# Minibinder design against a DUF2170 domain-containing protein

Target, a DUF2170 domain-containing protein from Gammaproteobacteria: MNTQDLAIRFSELNGYQGYDFDCQLIPGDTDVLQIVVSDFEELPVYISTTETQILCISYLWSEDEVEQAKRAEMMELMLEINIPMPLSAFSKIGDKYVIFGALMADSSFEDIVHEVITLAENSVEAISAMTDFLK

Starting binder, 72 residues: NKEEEVAQEYRQTRRKITREYISNVRKKFKERRENGDDDEDVIRFIFRQYRVYRRERSRALKRYEEQLEKLQ

The site on the target runs from loops carrying Gln17, Gly18, Tyr19 and Asp39, past the helical residues Glu121 and Glu125, to a nonpolar stretch of Pro84, Met85 and Pro86 near Glu80. The binder lays its first helix along this surface, with support from its second. All structures and outcomes here are computed, and none has been tested by experiment.

1. T18V with I22W is predicted to improve binding. In the binder's first helix, Ile22 touches only the target's Pro84 and Met85. The larger Trp22 reaches target Ile81, Met85, Phe90, Glu125, Ala126 and Ala129 and hydrogen-bonds to Asn122, while binder position 18 shifts from target Pro86 to Glu121. Filling this largely nonpolar patch probably explains the gain, though the edits are not tested apart. Both enter the working design.

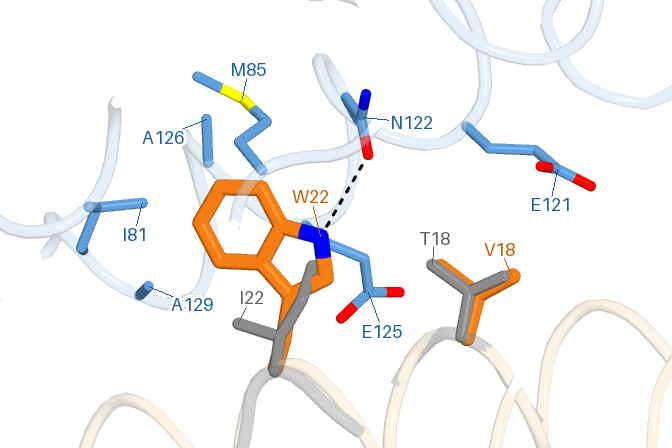
I22W and T18V, with the old binder laid onto the new pose, old side chains in gray, new ones in orange, and target residues including Ile81, Met85, Glu121 and Asn122 in blue. Each close-up shows one of several predicted models, with close polar atoms joined by dashes; the text follows the consensus of the predictions, so the two can differ.

2. With R14K and Y21R, predicted affinity is far lower. In the working design, Arg14 forms a salt bridge with target Glu121, and Tyr21 lies against target Pro84 and Pro86, hydrogen-bonding to the Pro84 backbone. The edited binder cannot be placed reliably, so its contacts are unknown. Aromatic rings stack well on prolines, which makes the loss of Tyr21 a plausible cause.

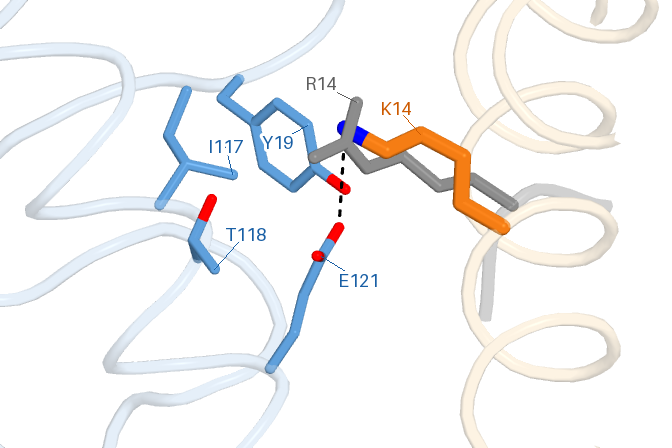
R14K with target Tyr19, Ile117, Thr118 and Glu121.

3. The design carrying D39E and F47N outperforms the working design in silico. Both positions lie in the binder's second helix, and neither holds a lasting contact with the target before or after. Binder Arg15 regains a contact with target Phe40 that it lost in design 1, but the contacts offer no clear explanation. Both edits are kept.

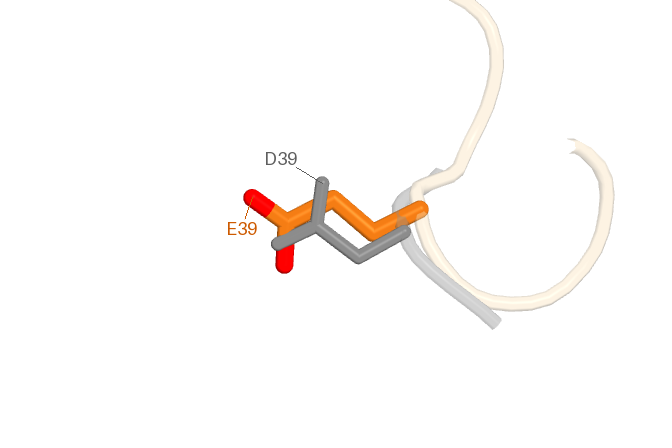
The binder's D39E edit, with no target residue near enough to draw.

4. Y21F plus R33N is predicted to weaken binding. Binder Phe21 still covers target Pro84 and Pro86, but has no hydroxyl to bond with the Pro84 backbone. The short, neutral Asn33 gives up the binder's Arg33 salt bridge to target Glu80. Either loss could matter, and a new hydrogen bond from binder Tyr50 to that same backbone apparently does not compensate.

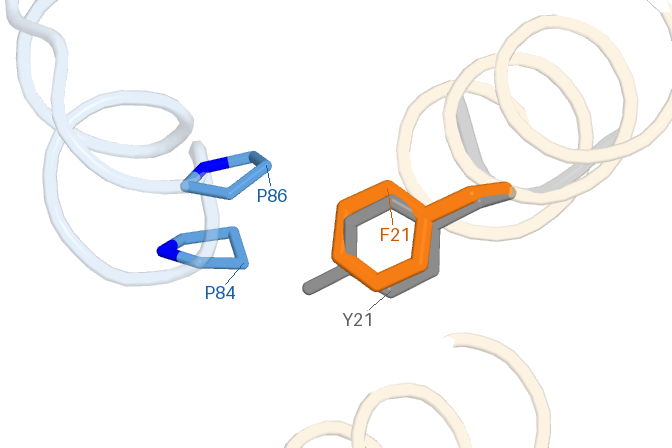
Y21F beside target Pro84 and Pro86.

5. After R14N and R26V, predicted affinity is higher. Binder Asn14 hydrogen-bonds to target Tyr19, and the salt bridge with target Glu121 passes from binder Arg14 to Arg57 on the second helix. Binder Arg26 rests on target Ala129, whereas Val26 only grazes it and Ile81. Binder Tyr10 also gains contact with target Gln17. The benefit may come from this rearrangement and cannot be assigned to one edit. Both join the working design.

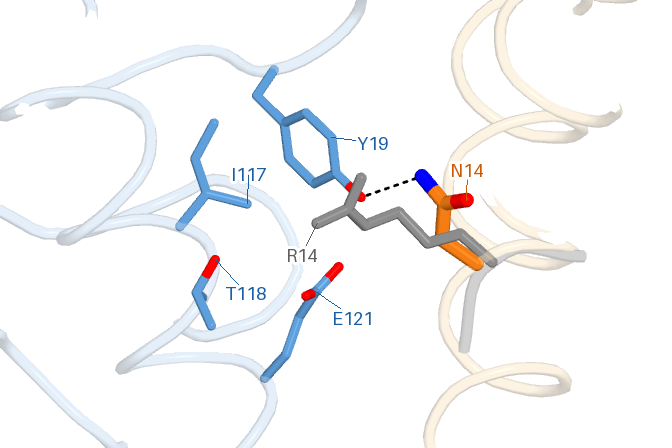
R14N with target Tyr19, Ile117, Thr118 and Glu121.

6. Y10H and R11D together are predicted to impair binding. Binder Arg11 hydrogen-bonds to the target's Gly18 backbone, lies along Tyr19 and pairs with Asp39. Asp11 loses these interactions and sets a negative charge against that same aspartate, the likeliest source of harm. Binder His10 exchanges the tyrosine's packing on target Gln17 for a hydrogen bond to its backbone.

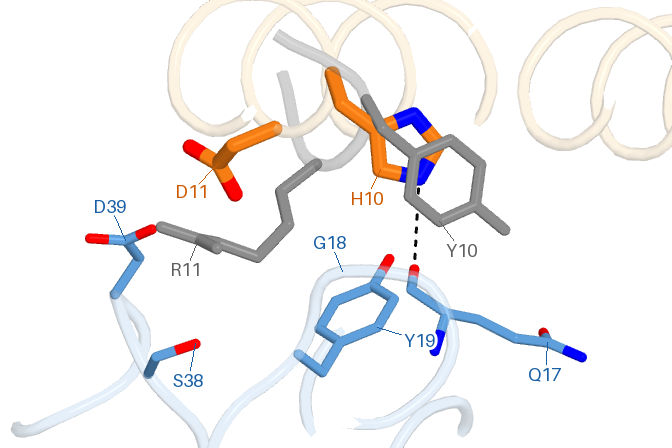
R11D and Y10H with target Gln17, Gly18, Tyr19, Ser38 and Asp39.

7. The R11W and Y21A design underperforms in silico by a wide margin. Binder Trp11 preserves the hydrogen bond to target Gly18 but cannot form a salt bridge with Asp39, which pairs with binder Arg15 instead. Binder Ala21 is too small to reach target Pro84 and Pro86. Disturbing separate parts of the interface at once may account for the size of the drop.

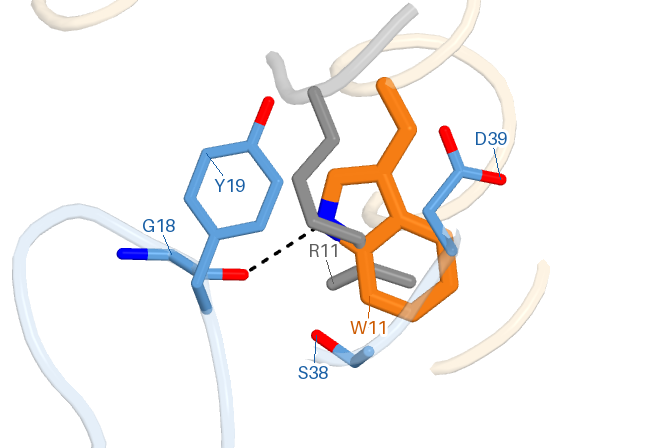
R11W with target Gly18, Tyr19, Ser38 and Asp39.

8. R33K with Y64I lowers predicted affinity. Binder Lys33 remains positive but pairs with target Glu76 in place of Glu80. On the binder's second helix, Tyr64 covers target Gln17 and Gly18 and hydrogen-bonds to the Gly18 backbone, while Ile64 hardly reaches either. The looser hold on this loop, the moved salt bridge or both could be responsible.

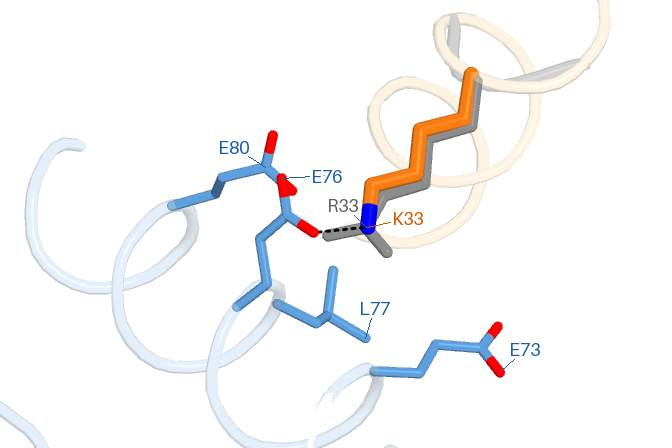
R33K with target Glu73, Glu76, Leu77 and Glu80.

9. N14R and F29L leave predicted affinity about the same. Binder Arg14 recovers its salt bridge to target Glu121 at the cost of the hydrogen bond to Tyr19. Binder Leu29 retains the phenylalanine's contacts with target Leu77, Glu80 and Ile81, though not Pro84. Both look like even trades, which suggests that Asn14 alone does not explain design 5. The working design is unchanged.

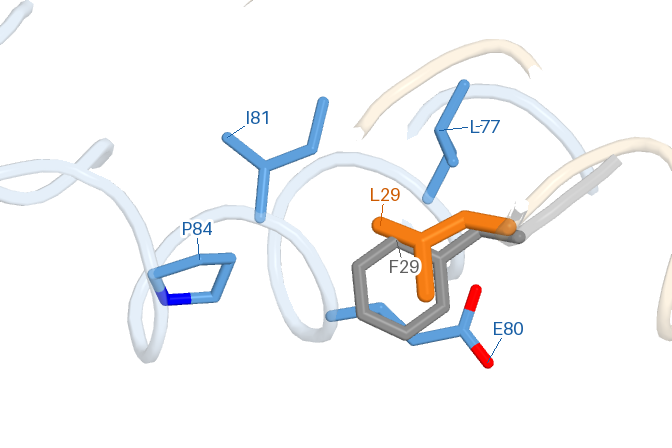
F29L with target Leu77, Glu80, Ile81 and Pro84.

10. Combining R11F with V18N is predicted to weaken binding. Binder Phe11 still lies against target Gly18, Tyr19 and Asp39, but offers neither the hydrogen bond nor the charge of arginine. Binder Asn18 touches target Glu125, where valine touches Glu121. Packing alone seems insufficient at position 11, although asparagine, a poor helix former, may share the blame.

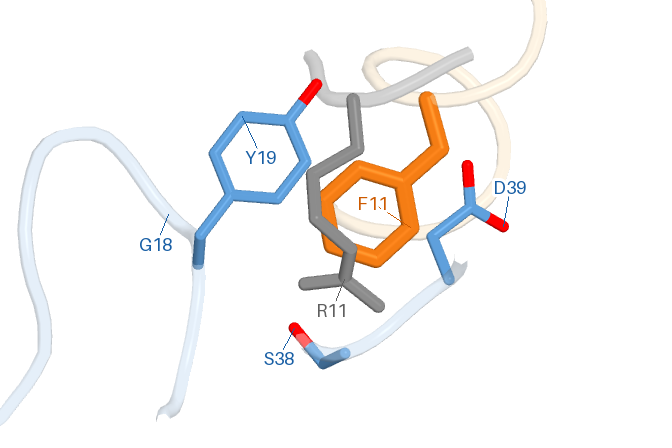
R11F beside target Gly18, Tyr19, Ser38 and Asp39.

11. A design with W22F and R57Y underperforms in silico. Binder Phe22 stays on target Met85, Asn122 and Glu125, but loses Ile81, Phe90, Ala126 and Ala129, and lacks the indole NH that bonds to Asn122. Binder Tyr57 replaces the salt bridge to target Glu121 with hydrogen bonds to Glu121 and Tyr19. Since position 57 stays engaged, the smaller ring at 22 is the more likely cause.

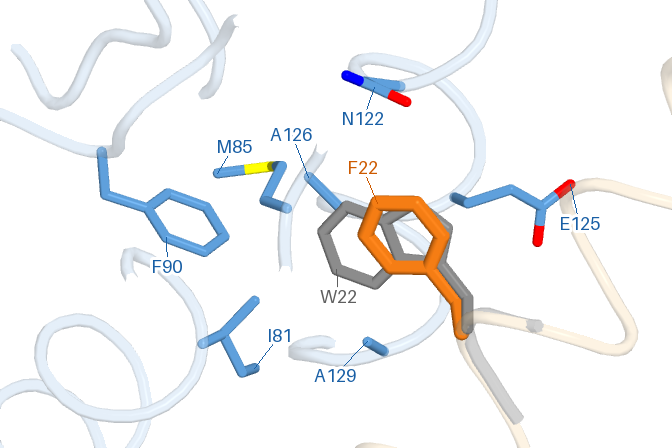
W22F among target Ile81, Met85, Phe90, Asn122, Glu125, Ala126 and Ala129.

12. F29L paired with R57M performs about level with the working design in silico. Binder Leu29 again holds target Leu77, Glu80 and Ile81, and binder Val26 settles against Ile81 too. The uncharged Met57 merely brushes target Glu121, so the binder's Arg57 salt bridge appears dispensable. Neither edit is kept.

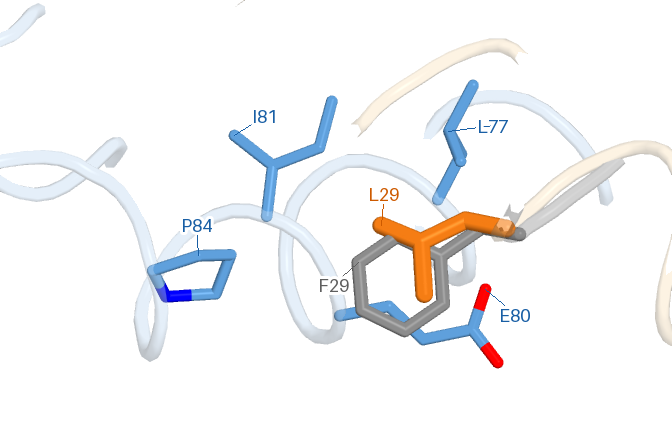
F29L beside target Leu77, Glu80, Ile81 and Pro84.

13. E4A and L61F make little difference to predicted binding. Binder Ala4 removes a negative charge near target Asp20, and binder Phe61 sits on target Gln17 as leucine does. The repulsion may be mild because it lies at the helix end, where water can screen it. The working design stays as it is.

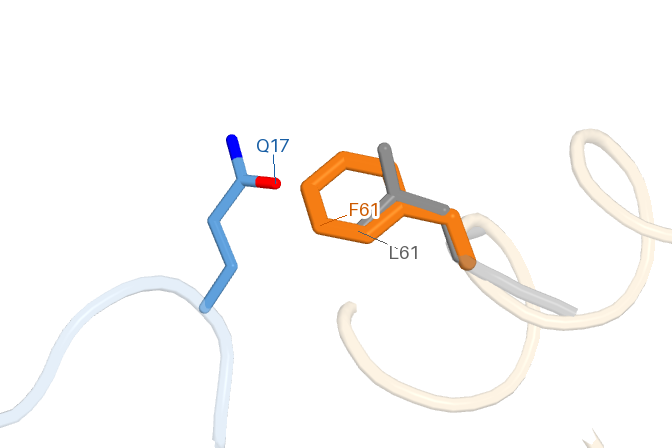
L61F with target Gln17.

14. With R11Y and R19K, predicted affinity is lower. Binder Lys19 reproduces the arginine's packing and salt bridge with target Glu125. Binder Tyr11 hydrogen-bonds to the target's Gly18 backbone and to Ser38, but has no charge to offer Asp39. This points to the missing salt bridge at position 11, even though binder Arg15 picks up that partner.

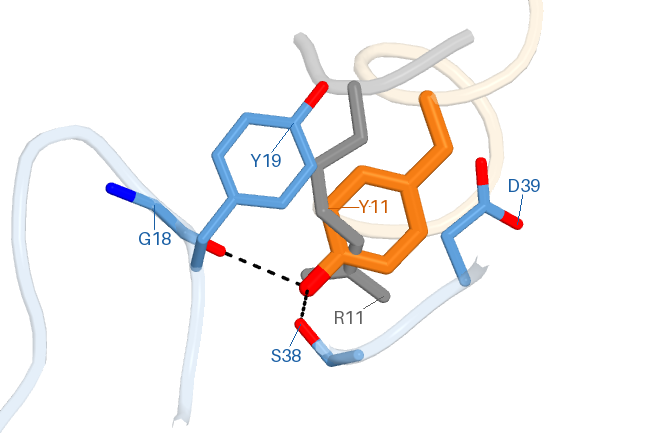
R11Y with target Gly18, Tyr19, Ser38 and Asp39.

15. R15V with L61F leaves predicted affinity essentially unchanged. Binder Val15 gives up most of the arginine's contact with target Phe40, and binder Phe61 again rests on target Gln17. The Phe40 contact therefore seems to contribute little. These edits are not carried forward.

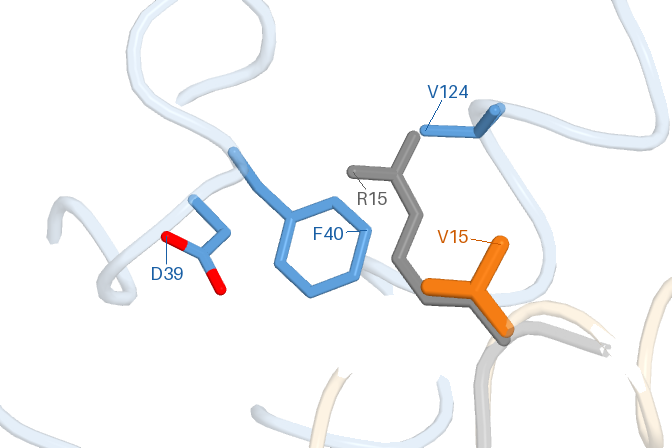
R15V with target Asp39, Phe40 and Val124.

16. R11L and V25R are predicted to impair binding severely. Binder Leu11 touches only target Tyr19, losing the bonds to Gly18 and Asp39. Binder Arg25 keeps the valine's contact with target Pro84 and adds a hydrogen bond to its backbone, but binder Tyr21 no longer packs against that proline. The long, charged side chain may crowd the tyrosine, compounding the loss at position 11.

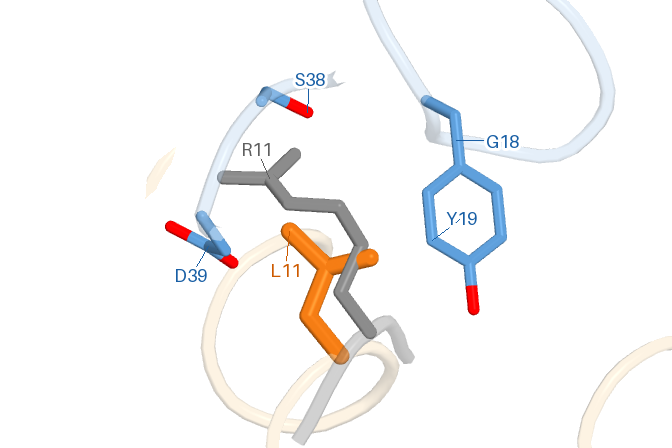
R11L with target Gly18, Tyr19, Ser38 and Asp39.

17. The F29L and R32E design roughly matches the working design in silico. Binder Leu29 contacts target Glu80 and Ile81, while binder Glu32 turns a salt bridge with Glu80 into a meeting of like charges. The contacts do not explain why this reversal is tolerated. Neither edit is adopted.

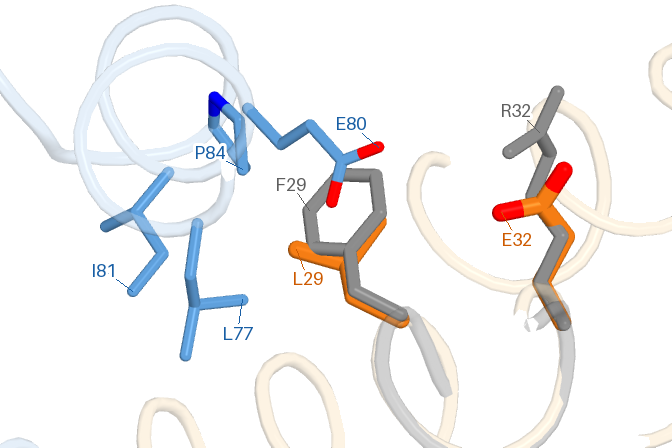
F29L and R32E with target Leu77, Glu80, Ile81 and Pro84.

18. Q12I plus F29V is predicted to weaken binding. Binder Gln12 only skims target Asp39, so Ile12 has little contact to lose. Binder Val29, however, falls short of target Leu77, Glu80, Ile81 and Pro84, all of which phenylalanine reaches. Because leucine is tolerated here, valine is probably too short, although binder Arg11 also loses its packing on target Gly18.

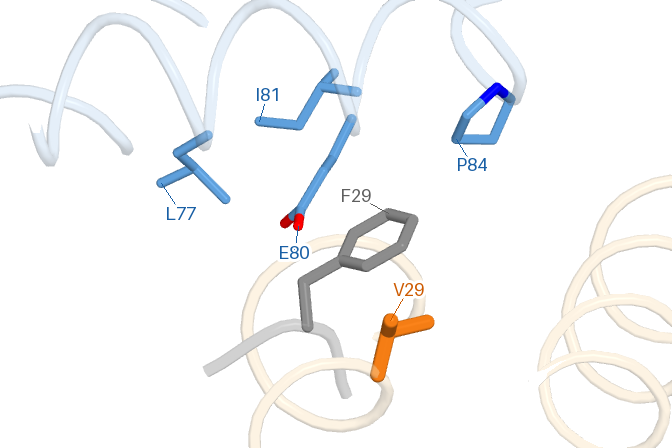
F29V with target Leu77, Glu80, Ile81 and Pro84.

The best overall is design 5, which carries R14N, T18V, I22W, R26V, D39E and F47N. Its interface is modelled with confidence, and its predicted affinity is far higher than that of the starting binder.

Final sequence: NKEEEVAQEYRQTNRKIVREYWSNVVKKFKERRENGDDEEDVIRFINRQYRVYRRERSRALKRYEEQLEKLQ

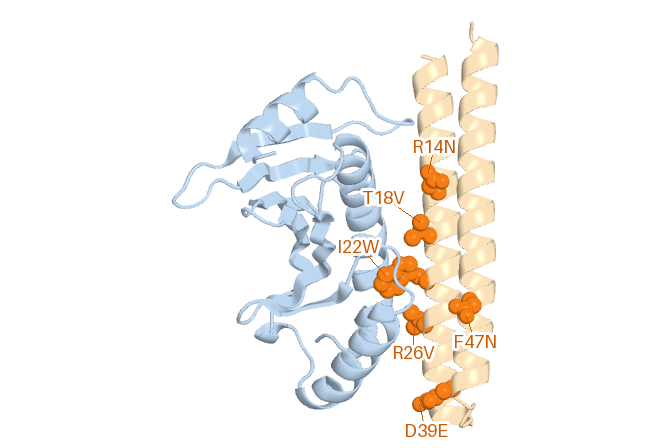
The final complex, with the target in pale blue, the binder in pale orange and side chains that differ from the start as orange spheres.

The predictions favor a binder anchored by positions 11, 21, 22 and 29 of its first helix, although each role is inferred from paired edits. Position 11 does best with arginine, which combines a hydrogen bond to the target's Gly18 backbone with a salt bridge to its Asp39. Position 21 suits tyrosine, with its ring on target Pro84 and Pro86 and its hydroxyl on the Pro84 backbone. Position 22 suits tryptophan, which spans the patch around target Met85 and Phe90 and bonds to Asn122. Position 29 calls for phenylalanine or leucine, nonpolar and long enough to reach target Ile81.

Binder Val25, Arg33 and Tyr64 are worth retaining on weaker evidence, while positions 4, 15, 32, 57 and 61 appear more permissive. The predictions disfavor neutral or acidic residues at 11, replacing the tyrosine at 21, a smaller side chain at 22 and a short one at 29.